A binder for this site on the single-stranded DNA-binding protein from Thermoprotei faced a mixed chemical problem: glutamates and arginines shared one surface with nonpolar side chains, and covering a charge costs it the water around it. The binder was an antibody Fv, with residues numbered sequentially along each chain. All structures, and every verdict on whether binding rose, fell or held, were computed rather than measured.

Target sequence: MGKEVKIKDLKPGMDNITVKVRVLEASKPKVIQTRKGSRVISEALVGDETGRTRMTLWGRKAGSIKAGEVIRLKKAFVTAFRGVAQLNIGKQGEIVRLDDSEVVASNKIPENSPKAETSRRPYKRMPFKKFGGKGGRRE

Starting design: VH: QVQLQQSGAELARPGASVKLSCKATGYTFTNYAMQWVKQRPGQGMEWIGAIDTYDGIIRYTQKFKGKATLTADKSSSTAFMQLRSLASEDSAVYYCARGGSFPFPTTIYYWGQGTTLTVSS VL: QAVVTQESALTTSPGETVTLTCRSSTGAVTTLNYANWVQEKPDHLFTGLIGGTSNRMPGVPARFSGSLIGDKAALTITGAQTEDEAIYFCALNYDKIWVFGGGTKLTVL

Co-folded model of the target and the binder:
């Protein structure tokens, strides 16, 4: 069960969280090369009344959102990127469109982003590779 | 509240160097590039370049390569521009402006108050 | 290097709708040029209004809007006010290099 979290409270290592945000910017999909082969991603800037941060959309989620949209992310996870806690949504995640009124207008979203802790801890594994239970990881 | 506070006016002689500063507050400094712009009366605006405040990677307009050097200090949230070999055409108002959030080069929303540089013989 | 061209001056009246344009020497302006509109008021007061073609900066009045019209970027002021008298610069991005237009002096009489 996902816990609803505000942008200011994001910390690297969180997984299976729910976040309600407005999309500030969104990129087209691009292919990146990883050690395990090609992956499709897109990038976004998202926020709520408490702050903003970047988000990576993985695989089929790439390119699925546009600037201005208000969305709920379910089963999202958080990683550190360039000293900031960023959101990720992948195969097990869900993006739900919400009414425009559910998140403050773009011009009222604070410019601050949640800092990643200064520890040099390793990048946490993405929840998709650890899919537990009958439905998640089973493919 | 985003603010960019620039250093005070400079008076310099031809051939000298000057280092201008831009102190940022109200946002996460390393999330946004810092851009620098030159404005001369009657000659419009020239983009000098930008520095990625996280890793120090710099882009310049070709005209300013060798003239300007951009740096940033994460610990003080301050960006700097050094101008070398000053000449009369370097007399201008210089602005810092916050760039777009990485990786989006989408905005130049917030501007410093400008630093006036006068180069005179 | 690309040249960005704006009207040198425009005159409007309070309550009127006025549109400023921004043309690229390299071809049609697209969303990949991330058009920005910046207002300069007396004493070198610069304020960003619009970024990424159409995104209004926090605190900017709703009468300011950005768009693409034909092959140009545009700033539209719907219901101009006397305090909108200013110089308006557009900036276009070309693969992470910004180029400014010459600015449009807007007079509101």
């Amino acid at each position: 069960m996902g816990k609803e979290v505000k942008i200011k409270d994001l910390k690297p290592g969180m997984d299976n969280i729910t976040v309600k945000v407005r999309v500030l910017e969104a990129s087209k999909p691009k292919v990146i090369q990883t050690r395990k082969g090609s992956r499709v991603i897109s990038e976004a800037l998202v926020g709520d009344e408490t702050g903003r941060t970047r988000m990576t959309l993985w695989g089929r989620k790439a390119g699925s959102i546009k600037a201005g949209e208000v969305i709920r992310l379910k089963k999202a996870f958080v990683t550190a990127f360039r000293g900031v806690a960023q959101l990720n949504i992948g195969k097990q995640g869900e993006i739900v469109r919400l009414d425009d009124s559910e998140v403050v207008a773009s011009n009222k979203i604070p410019e601050n982003s949640p800092k990643a802790e200064t520890s040099r801890r390793p990048y946490k594994r993405m929840p998709f590779k650890k899919f537990g239970g009958k439905g998640g990881r089973r493919e | 509240q985003v603010q960019l506070q620039q250093s005070g006016a400079e008076l310099a002689r031809p051939g000298a160097s000057v280092k201008l500063s831009c102190k940022a507050t109200g946002y996460t400094f390393t999330n946004y590039a810092m851009q620098w712009v030159k404005q001369r009366p009657g000659q419009g605006m020239e983009w000098i370049g930008a520095i990625d405040t996280y890793d120090g990677i710099i882009r310049y307009t070709q005209k300013f390569k060798g003239k300007a050097t951009l740096t940033a200090d994460k610990s003080s949230s301050t960006a700097f521009m050094q101008l070398r070999s000053l000449a009369s055409e370097d007399s201008a108002v210089y602005y810092c402006a916050r760039g777009g959030s990485f990786p989006f080069p989408t905005t130049i929303y917030y501007w410093g108050q400008g630093t006036t540089l006068t180069v005179s013989s | 290097q690309a040249v960005v061209t704006q009207e040198s001056a425009l005159t409007t009246s309070p309550g009127e709708t006025v549109t400023l344009t921004c043309r690229s020497s390299t071809g049609a302006v697209t969303t990949l040029n991330y058009a920005n509109w910046v207002q300069e008021k007396p004493d070198h007061l610069f304020t960003g209004l619009i970024g990424g073609t159409s995104n209004r900066m926090p605190g900017v009045p709703a009468r300011f809007s950005g768009s693409l019209i034909g092959d140009k970027a545009a700033l539209t002021i719907t219901g101009a006010q006397t305090e909108d008298e200013a110089i308006y610069f557009c900036a276009l991005n070309y693969d992470k290099i910004w180029v400014f237009g010459g600015g449009t002096k807007l007079t509101v009489l």

In the starting model, the heavy chain made nearly every contact. CDR-H2 gathered around target Arg82, CDR-H3 lay across the strands bearing target Glu25 and Glu43, and several heavy residues converged on target Glu111.

## Candidate 1: heavy position 54

The substitution heavy Tyr54→Arg replaced a CDR-H2 ring that rested against target Arg82. Introducing it gave a steep decline in predicted binding, so the starting design remained the running best. No reliable binding arrangement emerged. The likely trouble was a positive charge placed beside another arginine, compounded by the loss of aromatic packing.

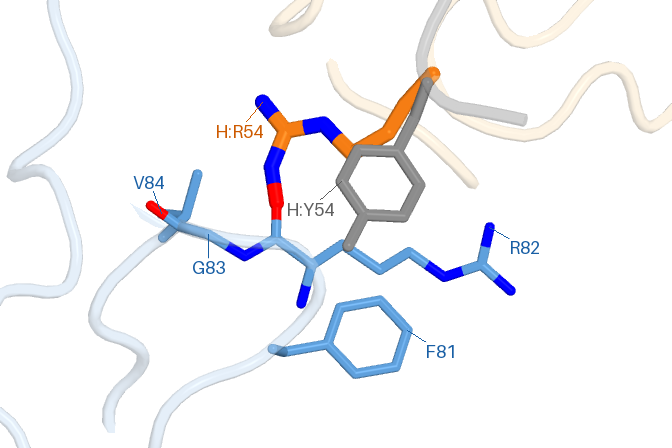
Heavy Tyr54→Arg is shown with the old side chain in gray, the new in orange, and target Phe81, Arg82 and Val84 in blue. Dashes in these pictures mark polar contacts in a single prediction; the text goes by what most predictions agree on, which may be fewer bonds.

## Candidate 2: heavy position 101

Heavy Ser101→Phe enlarged a CDR-H3 residue that only grazed target Leu45 and Arg54. Assessed against the target, the variant showed a gain in predicted affinity and became the running best. The ring packed against target Leu45 and Thr53, although the backbone of heavy Phe102 lost its hydrogen bond to target Arg54. Burying nonpolar surface probably outweighed that loss.

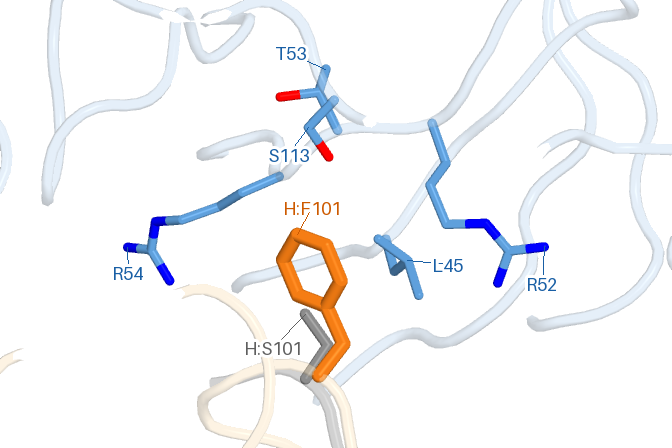
Heavy Ser101→Phe is shown with target Leu45, Thr53 and Arg54.

## Candidate 3: heavy positions 98 and 101

Heavy Arg98→His and heavy Phe101→Ile came together in CDR-H3. The arginine had formed a salt bridge with target Glu111, and the phenylalanine had covered target Leu45 and Thr53. Within the binder, these changes sharply decreased computed affinity and were discarded. The complex could not be modelled with confidence. Histidine, shorter and mostly neutral, probably could not sustain the bridge, but this candidate alone could not separate the two effects.

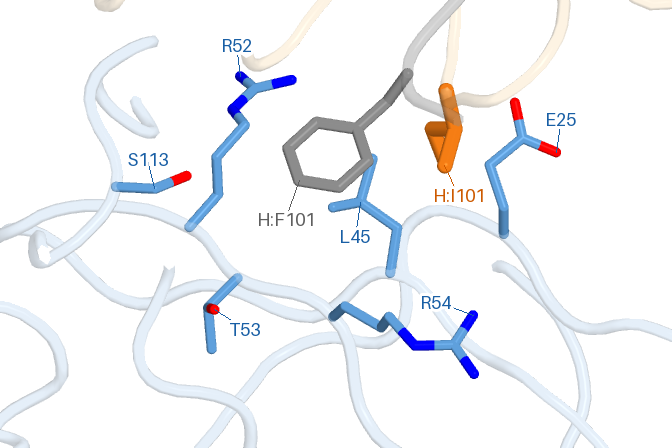
Heavy Phe101→Ile, with the variant laid onto the earlier pose, is shown near target Leu45, Thr53 and Arg54.

## Candidate 4: light position 32

Light Leu32→Phe altered a CDR-L1 residue with no lasting contact with the target. Introducing it brought an improvement in predicted binding, and it was carried forward. The ring lay against target Ser27 and Lys28, suggesting that a larger, flatter side chain reached a loop that leucine could not.

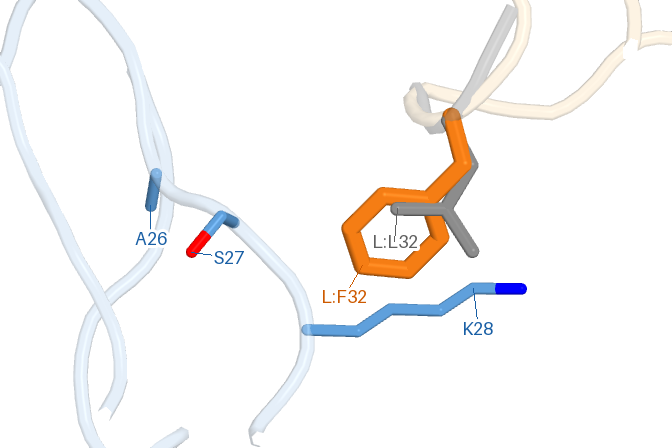
Light Leu32→Phe, with the old binder laid onto the new pose, is shown beside target Ala26, Ser27 and Lys28.

## Candidate 5: heavy position 101

Heavy Phe101→Ile was now tried alone, replacing a ring that in the running best touched target Leu45, Val84 and Ser113. The variant showed essentially no change in modelled affinity, and phenylalanine stayed. The binder shifted, with isoleucine against target Val84 and heavy Pro103 meeting target Arg54. Either hydrophobic side chain apparently served, which pointed to heavy Arg98→His as the likelier cause of the drop in candidate 3.

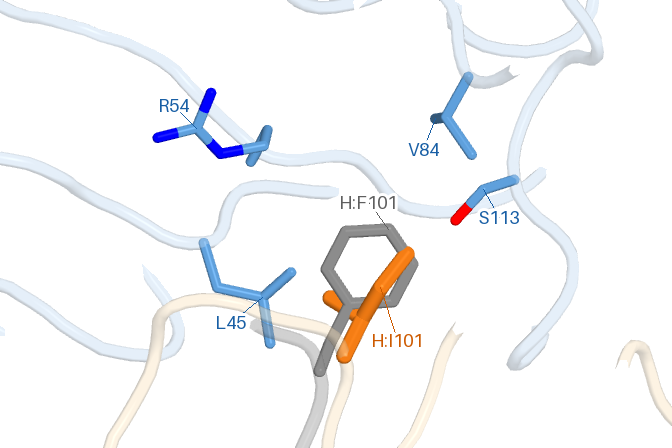
Heavy Phe101→Ile is shown with target Leu45, Arg54, Val84 and Ser113.

## Candidate 6: heavy position 52

Heavy Asp52→Gln neutralized a CDR-H2 residue that was salt-bridged to target Arg82. The change decreased the binder's predicted affinity and was dropped. Glutamine found no stable partner, and a hydrogen bond gained between heavy Thr106 and target Glu25 did not compensate. The charge pair therefore seemed to matter.

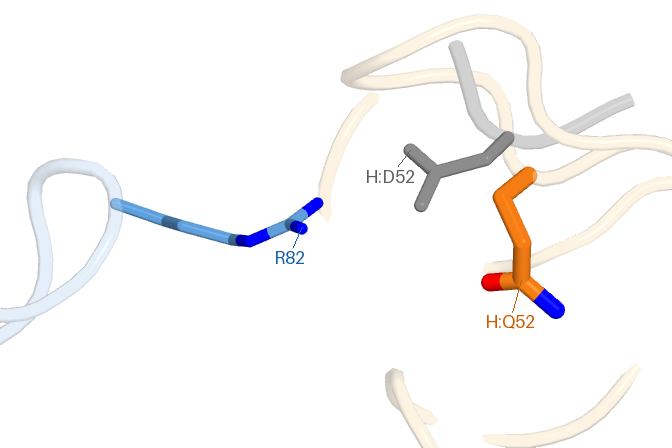
Heavy Asp52→Gln is shown beside target Arg82.

## Candidate 7: heavy position 55

Heavy Asp55→Gln removed the other CDR-H2 salt bridge to target Arg82. Introducing it produced no appreciable shift in computed binding, and the running best stood. Glutamine only brushed the arginine. Two bridges to one residue need not be equally valuable, and heavy Asp52 appeared to contribute more.

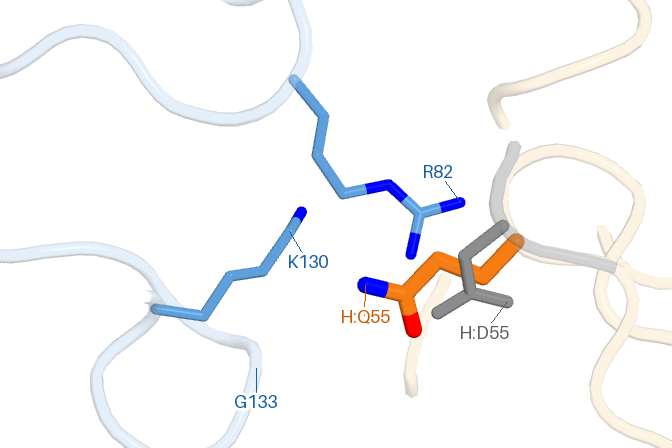
Heavy Asp55→Gln is shown with target Arg82, Lys130 and Gly133.

## Candidate 8: heavy position 103

Heavy Pro103→Phe replaced a CDR-H3 proline that leaned on target Glu43. Set against the target, the variant had about the same predicted affinity and was not adopted. The ring made no persistent contact, which suggested that the proline's packing had been worth little.

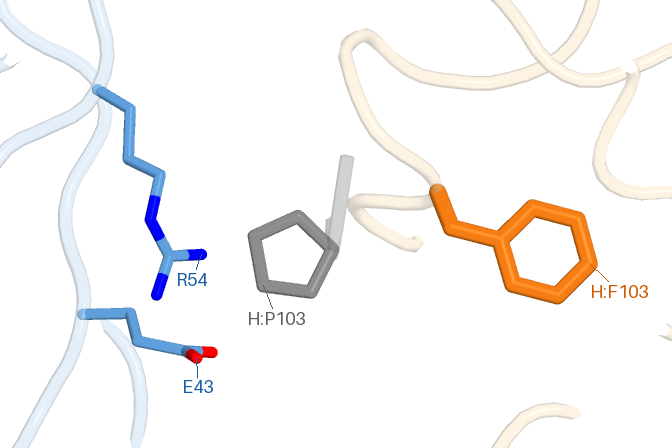
Heavy Pro103→Phe is shown near target Glu43 and Arg54.

## Candidate 9: heavy position 103

Heavy Pro103→Ile exchanged the same proline, beside target Glu43, for a branched side chain. Within the binder, this hardly altered expected affinity, so proline remained. Isoleucine also failed to settle on the target, though heavy Phe102 gained contact with target Val84. Extra nonpolar bulk seemed to offer little beside this charged patch.

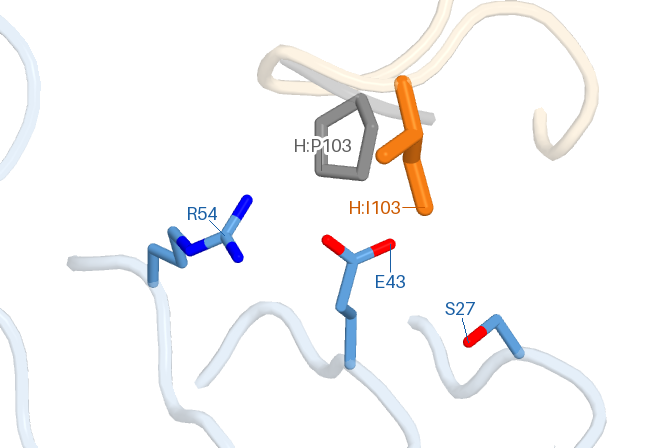
Heavy Pro103→Ile is shown with target Ser27, Glu43 and Arg54.

## Candidate 10: heavy position 102

Heavy Phe102→His changed a CDR-H3 ring that only skimmed target Arg54 and Arg82. Introducing it improved predicted binding and gave a new running best. Histidine packed against target Arg82 and hydrogen-bonded through its backbone to target Arg54, while heavy Thr106 gained a hydrogen bond to target Glu25. A smaller, polar, mostly uncharged ring plausibly fitted better between the arginines.

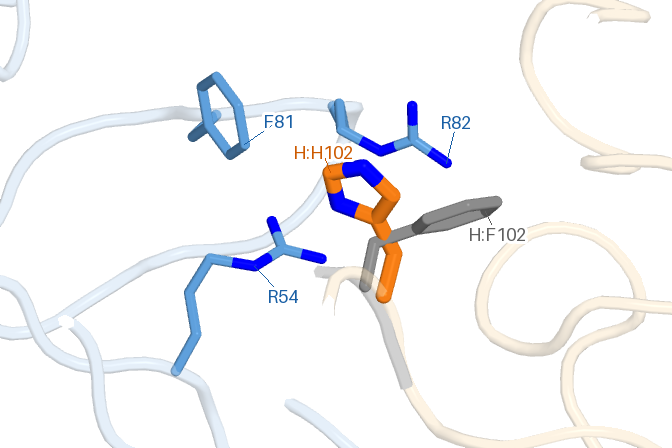
Heavy Phe102→His is shown among target Arg54, Phe81 and Arg82.

## Candidate 11: heavy position 101 and light position 32

Heavy Phe101→Glu was paired with light Phe32→Leu. The heavy ring had touched target Leu45, Arg54 and Ser113, and the light ring target Lys28. The variant showed a large loss in computed affinity, and both phenylalanines were retained. Glutamate kept only target Leu45, and light Leu32 had no steady partner. The hydrogen bonds gained in candidate 10 vanished, although heavy Asn31 formed one with target Ser113. Placing a charge on a nonpolar patch and undoing an earlier gain probably both hurt, in unknown proportions.

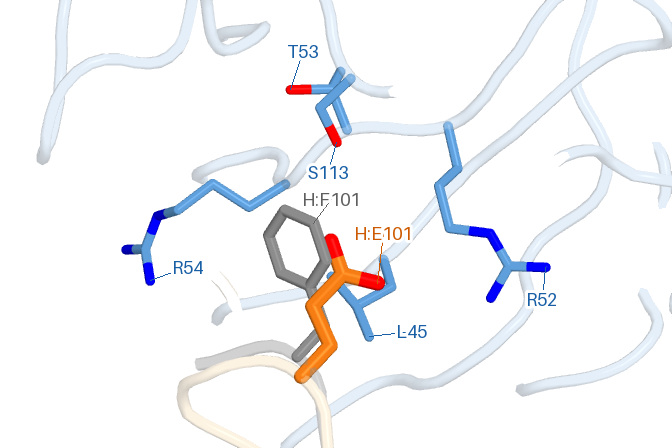
Heavy Phe101→Glu is shown with target Leu45, Arg52, Arg54 and Ser113.

## Candidate 12: heavy position 102

Heavy His102→Arg replaced the residue that lay against target Arg82 and bonded through its backbone to target Arg54. The change decreased the binder's modelled affinity, so histidine stayed. The new arginine still touched target Arg82 but brought like charges together. Heavy Arg98 also came close to target Arg52, and heavy Phe104 left target Glu25 and Ala26. Repulsion likely outweighed the contacts that heavy Val2 and Tyr110 gained with target Glu111.

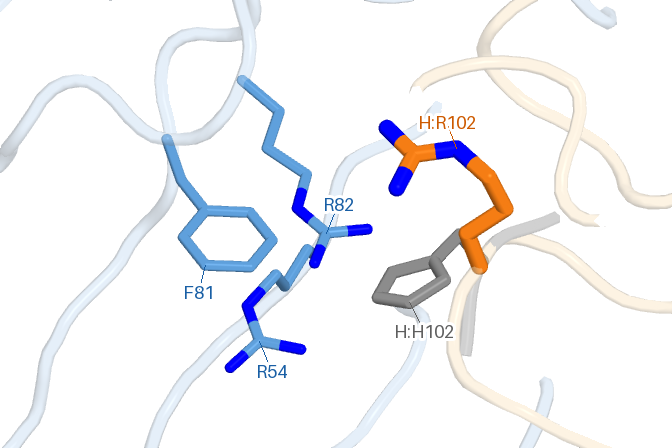
Heavy His102→Arg is shown among target Arg54, Phe81 and Arg82.

## Candidate 13: light position 55

Light Asn55→Thr altered a CDR-L2 residue in faint contact with target Leu24 and Glu25. Introducing it left predicted binding about level, and asparagine was kept. Threonine did not engage the target, and heavy His102 lost its backbone hydrogen bond to target Arg54, suggesting that this bond was dispensable.

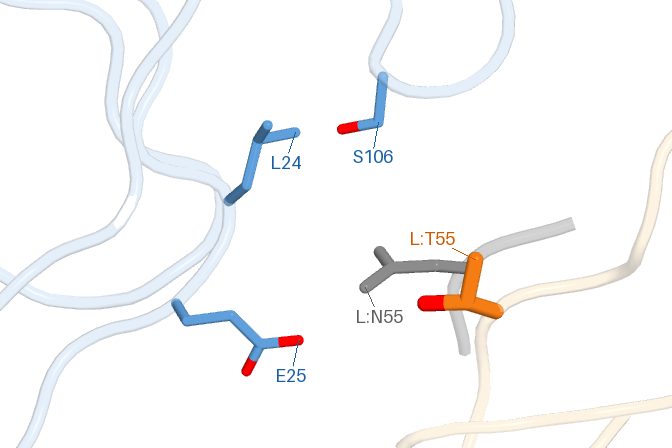
Light Asn55→Thr is shown near target Leu24, Glu25 and Ser106.

## Candidate 14: heavy positions 103 and 106

Heavy Pro103→Thr and heavy Thr106→Gly were combined in CDR-H3. The proline by now only grazed target Glu43 and Arg54, while heavy Thr106 packed against and hydrogen-bonded to target Glu25. Assessed against the target, the variant showed a large gain in predicted affinity and became the running best.

Heavy Thr103 made only glancing contacts, and heavy Gly106 bonded to target Glu25 through its backbone. Heavy Phe101 and His102 gave up contacts with target Arg54 and reached target Val84, while heavy Phe104 traded target Ala26 for Arg54. Removing a proline and adding a glycine may have let the loop reseat itself, but neither substitution was tested alone.

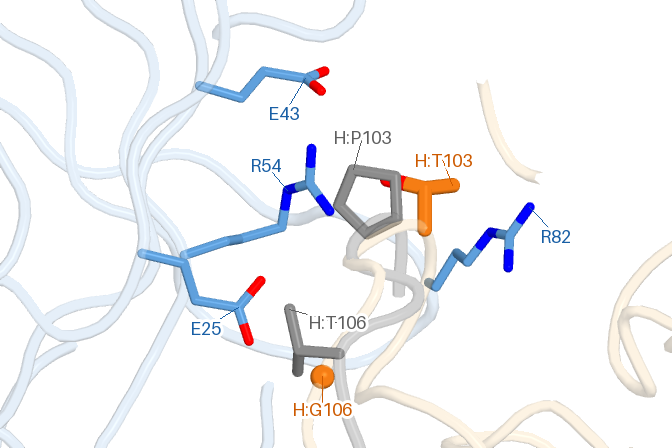
Heavy Pro103→Thr and Thr106→Gly are shown with target Glu25, Glu43, Arg54 and Arg82.

## What the predictions favored

Candidate 14 was the best overall, with predicted binding far above that of the start. It carried heavy Ser101→Phe, Phe102→His, Pro103→Thr and Thr106→Gly, together with light Leu32→Phe.

Final design: VH: QVQLQQSGAELARPGASVKLSCKATGYTFTNYAMQWVKQRPGQGMEWIGAIDTYDGIIRYTQKFKGKATLTADKSSSTAFMQLRSLASEDSAVYYCARGGFHTFPGTIYYWGQGTTLTVSS VL: QAVVTQESALTTSPGETVTLTCRSSTGAVTTFNYANWVQEKPDHLFTGLIGGTSNRMPGVPARFSGSLIGDKAALTITGAQTEDEAIYFCALNYDKIWVFGGGTKLTVL

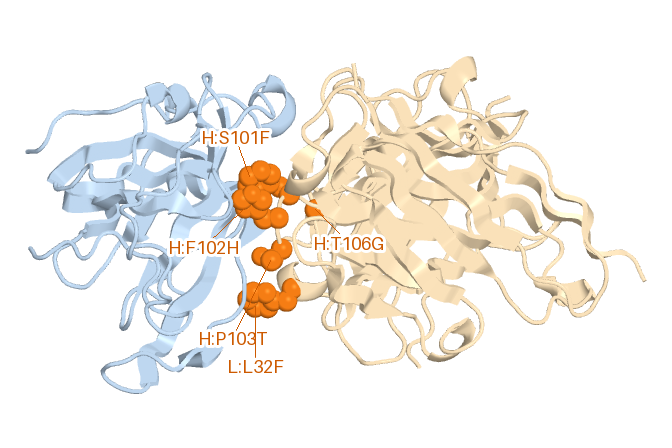
The final complex is shown with the target in pale blue, the binder in pale orange, and side chains that differ from the start as orange spheres.

The predictions favored complementary charges around a hydrophobic core. In the confidently modelled final interface, heavy Asp52, Tyr54 and Asp55 held target Arg82, with the acid at 52 and the ring at 54 apparently mattering most, and heavy Arg98 paired with target Glu111. The core called for a bulky nonpolar residue at heavy 101, near target Leu45 and Val84, alongside heavy Phe104, which packed broadly but was never varied. Histidine suited heavy 102, and an aromatic ring at light 32 reached target Ser27 and Lys28. Light Tyr34 and Asn55 added hydrogen bonds to the target's backbone.

The models also preferred threonine at heavy 103 and glycine at heavy 106, taken as a pair, while extra nonpolar bulk at heavy 103 brought nothing. They disfavored positive charge beside target Arg82 and neutralizing heavy Asp52. Less certainly, because the evidence came from paired substitutions, they also disfavored losing heavy Arg98 or placing an acid at heavy 101.